A minibinder against a bacterial short-chain dehydrogenase

The surface covered on this bacterial short-chain dehydrogenase comprised an exposed strand edge and a neighbouring, largely nonpolar patch bordered by charged residues. A 63-residue minibinder paired its first strand with that edge and laid its first helix across the patch. All structures and outcomes described here were computed, and none was measured.

Target sequence: MALLPHLKQGSKVANITSRMGSIADNGSGGYYGYRMSKAALNIASVSLAKDLLPKGVAVGIIHPGFVQTDMVGGAGDISADTAASRIKTRIDELTLETSGTFWHSNGEVLPW

Starting binder: PSFYEREAAAMRRILRLLVRLLKKESEEAEDEEEQEIVLILPPPNPGGAIEIVKLTKKKKKNQ

Predicted complex (target, then binder):
């Protein structure tokens, strides 16, 4: 956190969070510690977006998608390669006007 | 592996791939503007440390 206030104008921050931290989207319950940690990251990221906006730095808050582990036997909708490419797109398209938005890597806006 | 271990592995792979994409774009850019990209990744376990990666890259105009 201490290094972030020194970023150049025009720089971007991408916080990789999880849709599992969404309160509105929590239909399944469970995963208390994980959900709490991601919810905390989400709210901290919003504060960061507010703090960095006057400095000309945009903050993206990005759920990577439901990413496959170990490629074959794991649950998941997308590969890590696809997730990385999608996150890069969100970073490329991130602006000061969209700073502080909670995104799915696929471009959808997620609820808090 | 536990849920947390699978998430950690996915995050490390995503980070590695994303860093590679950002560095490749910077090497191919013709614009002279510099941009800093900071990636913040949560720890896989709730008690772990947040991971911060900072990159400097050249960007194309209108990005």

At each step, a script made swaps in the best design so far, the incumbent, which was replaced only by a better one. Residues belong to the binder unless assigned to the target.

The first step combined I14G and L39Y. Ile14 in the helix sat among target Pro64, Val67, Ala80, Ala83 and Ala84, while Leu39 in the strand grazed target Ala14 and Ile91. In predicted binding, the pair was a large step backward. No reliable pose emerged. Glycine plausibly emptied a pocket and loosened the helix, although tyrosine may have contributed.

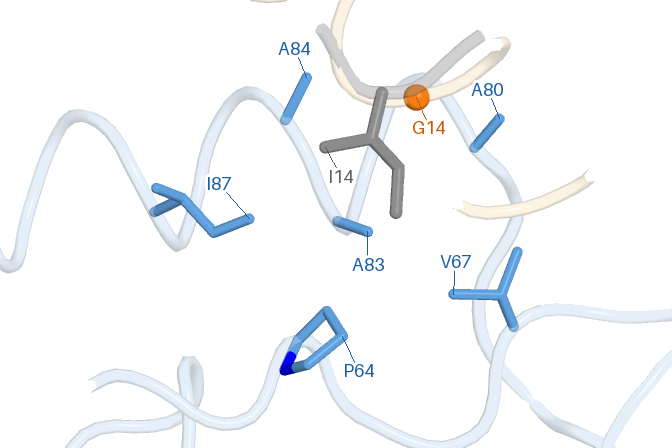
I14G beside target Pro64, Val67, Ala80, Ala83 and Ala84, with the old side chain gray, the new orange and target residues blue. The close-ups each come from a single predicted structure, whose polar contacts are dashed; the discussion ignores those that don't recur across predictions.

Next came L18F and E25R in the helix. Leu18 rested against target Ile87, Lys88 and Ile91, and Glu25 formed a salt bridge with that lysine. Computationally, the variant bound far less favorably than the incumbent. Phe18 kept the same neighbours, but Arg25 found no lasting partner. The broken salt bridge was a likely cost, perhaps compounded by aromatic bulk.

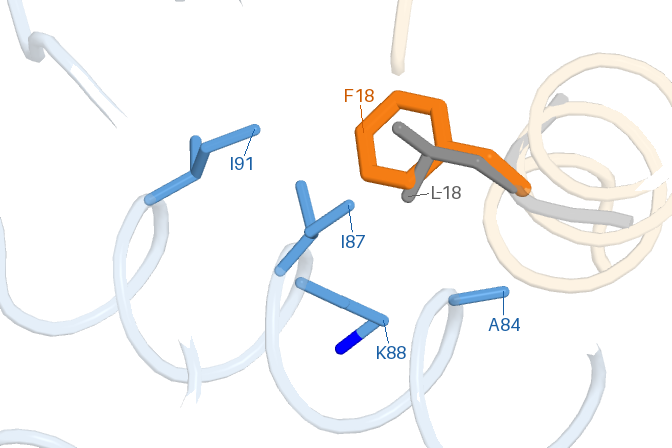
L18F beside target Ile87, Lys88 and Ile91.

R13K, A49K and N62H changed a helix residue touching target Ala80 and two loop residues without steady contacts. According to the prediction, the variant bound about as well as the incumbent. Lys13 added a salt bridge to target Asp70, possibly too exposed to water to matter.

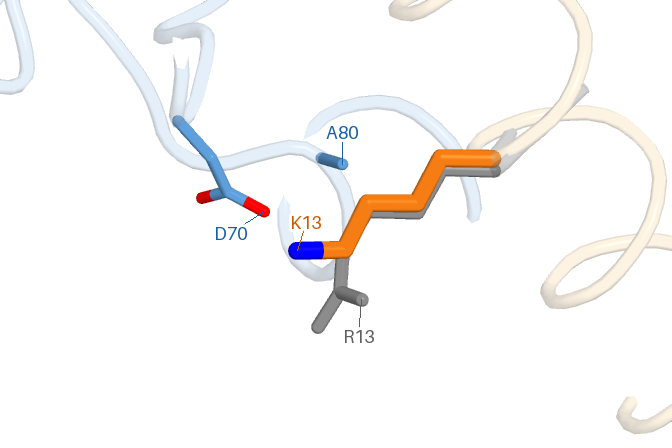
R13K beside target Asp70 and Ala80.

R6N, E7K and R13V all lay in the helix. Arg6 brushed target Thr69, Glu7 hydrogen-bonded to target Tyr34, and Arg13 met target Ala80. For modelled binding, the set was neither a gain nor a loss. All three kept their neighbours, and the hydrogen bond lost with Lys7 appeared dispensable.

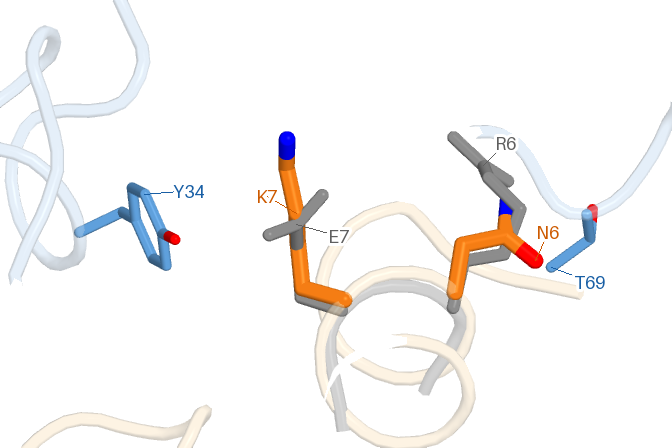
E7K and R6N beside target Tyr34 and Thr69.

R6M altered the same light helix contact, alongside I37T and I40V in the strand. Ile37 lay against target Lys12 and Ile91; Ile40 touched target Val13 and Asn15 and made backbone hydrogen bonds with target Ala14 and Ile16. The computed binding compared unfavorably with the incumbent's. Met6 reached target Val72 and Thr37 bonded to the backbone of target Lys12, but both isoleucines' packing and the backbone bonds at position 40 disappeared. Smaller side chains probably seated the strand less securely.

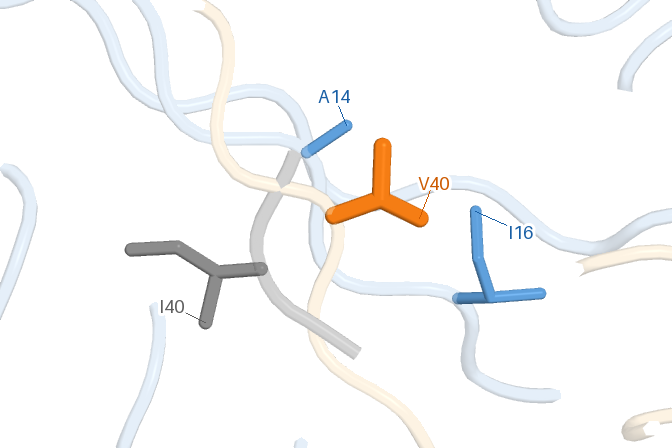
I40V beside target Ala14 and Ile16, with the old binder superposed on the new pose.

L17H and P46V replaced a helix leucine against target Ala80 and Asp81 and a loop proline against target Gly33. The variant was predicted to bind much like the incumbent. His17 retained both neighbours, suggesting that this position accepted a polar residue, while Val46 only skimmed target Ser37.

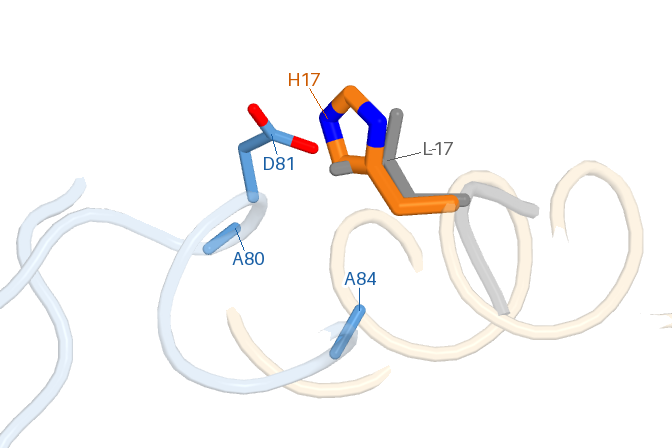
L17H beside target Ala80, Asp81 and Ala84.

I14K, L22F and E36P followed. Ile14 filled its nonpolar pocket, Leu22 grazed target Lys88, and Glu36 in the strand hydrogen-bonded to target Lys8, Ser11 and Lys12. In predicted binding, this was a step backward. The pose shifted: Phe22 gained packing against target Lys88 and Ile91, but Lys14 kept only target Ala83, and Pro36 lost the hydrogen bonds. Charge in the pocket and proline's missing backbone amide hydrogen were both plausible causes.

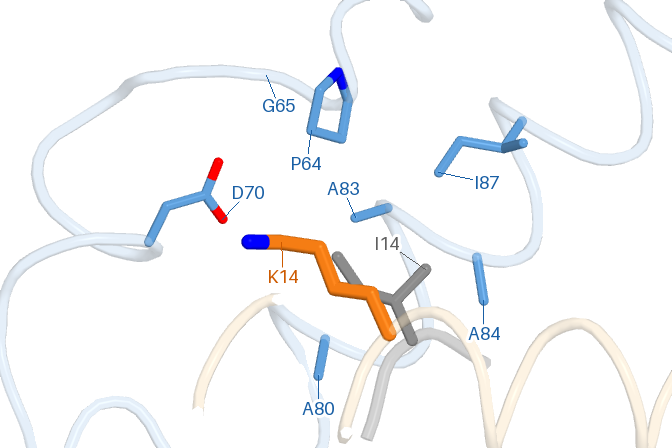
I14K beside target Pro64, Asp70, Ala80 and Ala83.

L18W and Q35H changed the leucine facing target Ile87, Lys88 and Ile91 and a strand glutamine bonded to the backbone of target Gly10. Computationally, the variant bound far less favorably than the incumbent. It could not be placed with confidence, so crowding by tryptophan remained a conjecture.

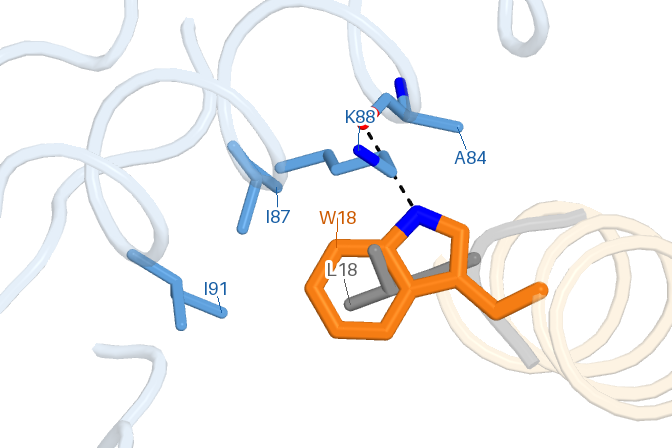
L18W beside target Ile87, Lys88 and Ile91.

L18A and I40K addressed the same leucine and the strand isoleucine beside target Val13 and Asn15. According to the prediction, the variant bound much worse than the incumbent. Again no dependable pose resulted. Trimming one nonpolar side chain and charging another may have weakened helix and strand contacts together.

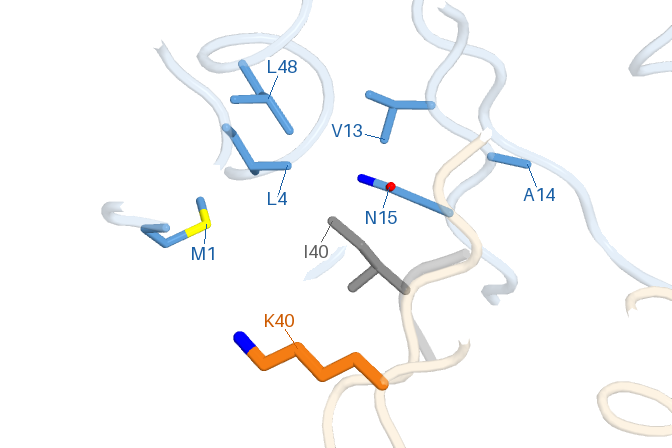
I40K beside target Leu4, Val13 and Asn15, with the variant superposed on the earlier pose.

A9R and R13K involved a helix alanine with no steady partner and the arginine beside target Ala80. In modelled binding, they brought neither gain nor loss. Arg9 reached target Met71 and Lys13 stayed on target Ala80, suggesting that extra peripheral contact counted for little.

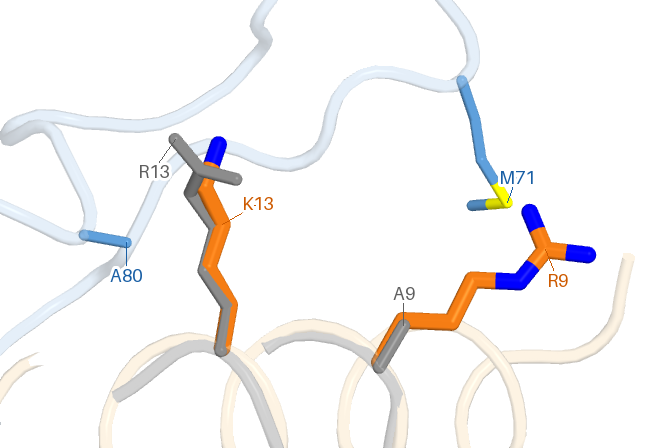
R13K and A9R beside target Met71 and Ala80.

E7R and L41F replaced the glutamate bonded to target Tyr34 and a strand leucine that scarcely reached target Ile16. The computed binding compared favorably with the incumbent's, and both swaps were carried forward. Phe41 packed against target Ile16, whereas Arg7 only brushed target Tyr34, Phe66 and Val67. The larger ring probably filled nonpolar space, though neither swap was tested alone.

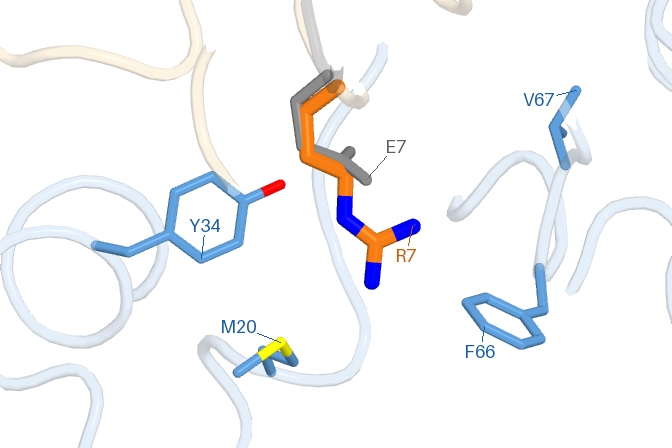
E7R beside target Tyr34, Phe66 and Val67.

The new incumbent received L17V, L18I and L39F. Leu17 touched target Ala80 and Asp81, Leu18 met target Ile87, Lys88 and Ile91, and Leu39 grazed target Ala14 and Ile91. The variant was predicted to bind worse. Val17 and Ile18 both shifted their packing toward target Ala84, and Phe39 pressed more closely on its neighbours. These contacts did not clearly explain the loss.

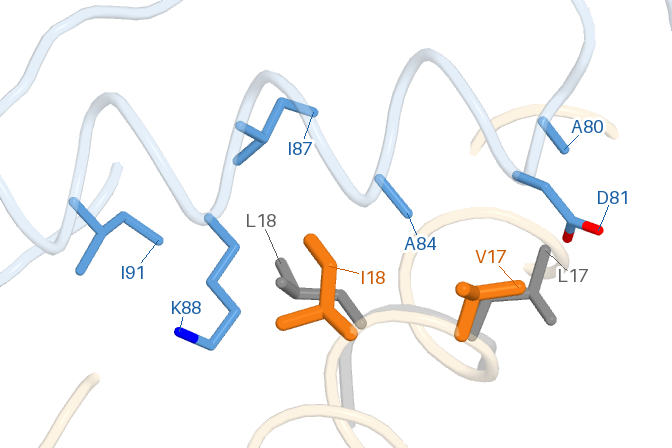
L18I and L17V beside target Asp81, Ala84 and Ile87.

A10V, L17K and L39I changed a helix alanine against target Val67 and two of those same leucines. In predicted binding, the combination was a setback. Val10 added target Thr69, Lys17 formed a salt bridge with target Asp81, and Ile39 lightly touched target Ala14 and Ile16. With contacts gained, the cause remained unclear.

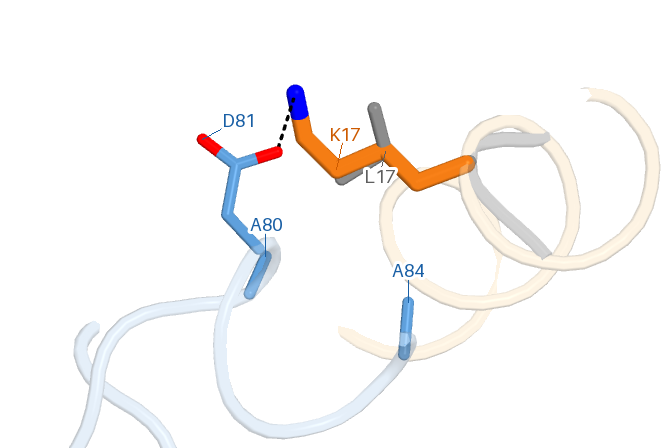
L17K beside target Ala80, Asp81 and Ala84.

L17K then recurred with the loop swaps P42Q and A49P. Pro42 had rested on target Leu41, and Ala49 had no regular partner. Computationally, this variant bound comparably to the incumbent. Lys17 again paired with target Asp81, and the backbone of Gln42 bonded to target Lys38. Lysine alone therefore seemed unlikely to explain the preceding loss.

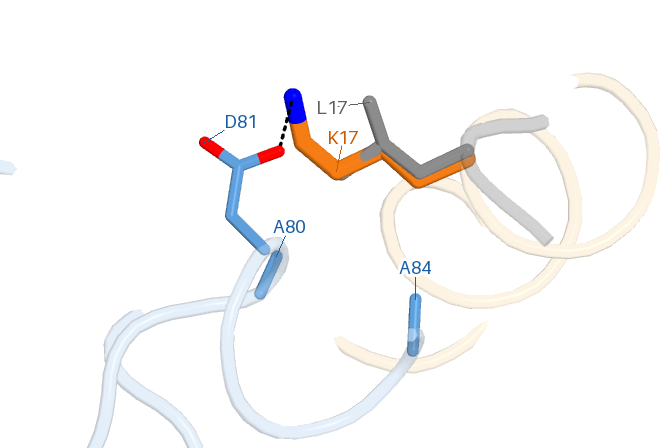
L17K with target Ala80, Asp81 and Ala84.

A10V, L18I and I50P altered the alanine on target Val67, the leucine on target Ile87, Lys88 and Ile91, and a loop residue without steady contact. According to the prediction, the variant bound better, and it became the incumbent. Val10 spanned target Val67 and Thr69, Ile18 settled against target Ala84 and Ile87, and Pro50 grazed target Met1. Closer helix packing or a stiffer loop may have helped. Both helix swaps had earlier appeared in losing variants that also replaced Leu39, casting suspicion on changes there.

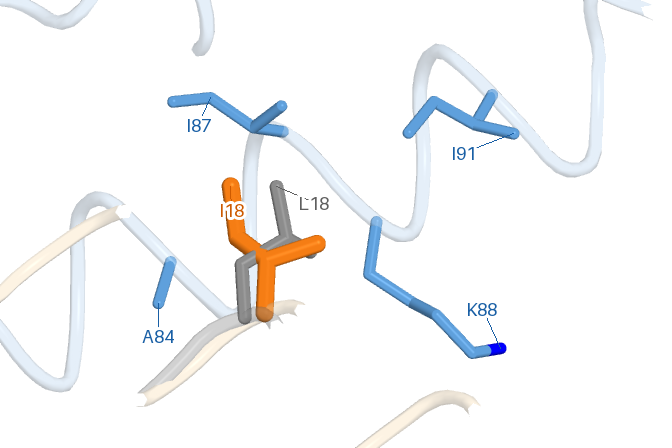
L18I beside target Ala84, Ile87, Lys88 and Ile91.

K54R and K60P changed a second-strand lysine lying on target Leu3 and a loop lysine with no lasting contact. For modelled binding, they were neither a gain nor a loss. Arg54 added hydrogen bonds to the backbone of target Leu3 and His6, perhaps offset by Glu36 losing its hold on target Lys8.

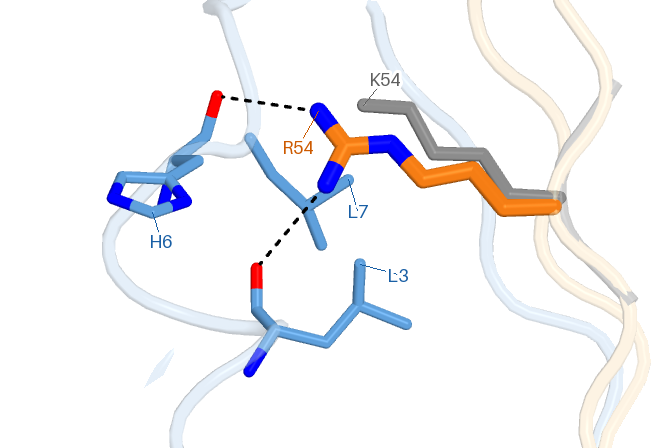
K54R beside target Leu3, His6 and Leu7.

E36Q, V38I and F41L all lay in the first strand. Glu36 engaged target Lys8, Ser11 and Lys12, Val38 packed against target Leu7 and Val13, and Phe41 covered target Ile16. The computed binding was far less favorable than the incumbent's. Backbone pairing survived and Leu41 still met target Ile16, but Gln36 lost target Lys8. Lost charge, added bulk at position 38 or the missing ring could each have contributed, though the contact changes were modest for so large a fall.

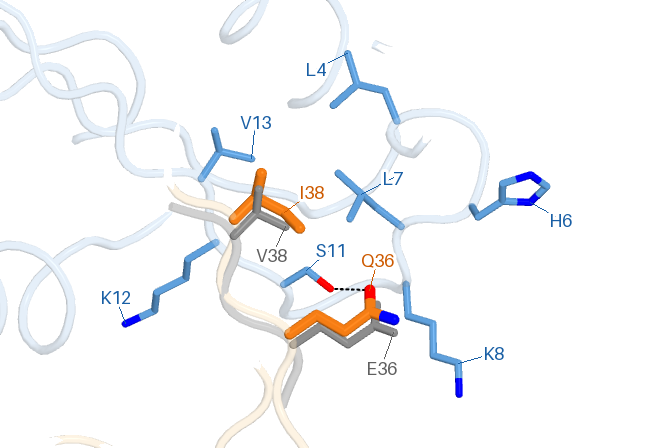
V38I and E36Q beside target Leu7, Lys8, Ser11, Lys12 and Val13.

E33V, L39I and K54R replaced a loop glutamate without steady contact, the leucine near target Ala14 and Ile91, and the lysine on target Leu3. The variant was predicted to bind much worse than the incumbent. The swapped residues' contacts changed little, but Glu36 lost packing against target Lys8 and a hydrogen bond to target Ser11. Since K54R had been tolerated before, a strand disturbed by L39I or E33V seemed the likelier cause.

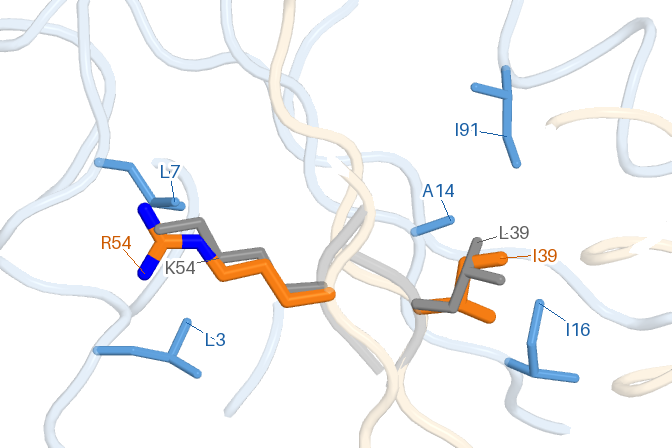
K54R and L39I beside target Leu3, Ala14, Ile16 and Ile91.

The best design overall carried E7R, A10V, L18I, L41F and I50P. It was predicted to bind far better than the starting binder, with a confidently modelled interface.

Final binder: PSFYERRAAVMRRILRLIVRLLKKESEEAEDEEEQEIVLIFPPPNPGGAPEIVKLTKKKKKNQ

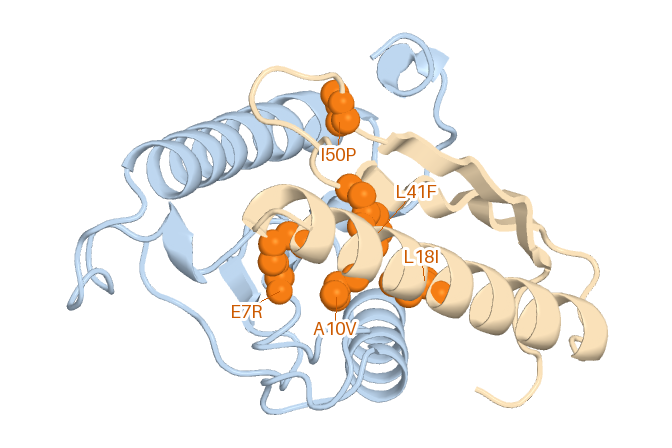
The final complex, with the target pale blue, the binder pale orange and side chains that differ from the start as orange spheres.

For this target, the predictions favored a nonpolar helix face beside a well-paired strand. On the helix, that meant Val10 against target Val67 and Thr69, Ile14 in the alanine-rich pocket, a medium aliphatic residue at position 18 against target Ile87, and acidic Glu25 opposite target Lys88. On the strand, Glu36, Val38 and Ile40 paired with the backbone of target Lys12, Ala14 and Ile16, supported by nonpolar Ile37 and aromatic Phe41. Leu39 appeared worth keeping despite its light contacts, because every variant replacing it lost ground.

Although swaps were always tested in groups, the predictions argued against glycine or lysine at position 14, alanine or aromatics at 18, charge reversal at 25, replacing Glu36, and smaller or charged residues at 40. Positions 13 and 17 accepted polar side chains, but new salt bridges there brought no predicted gain.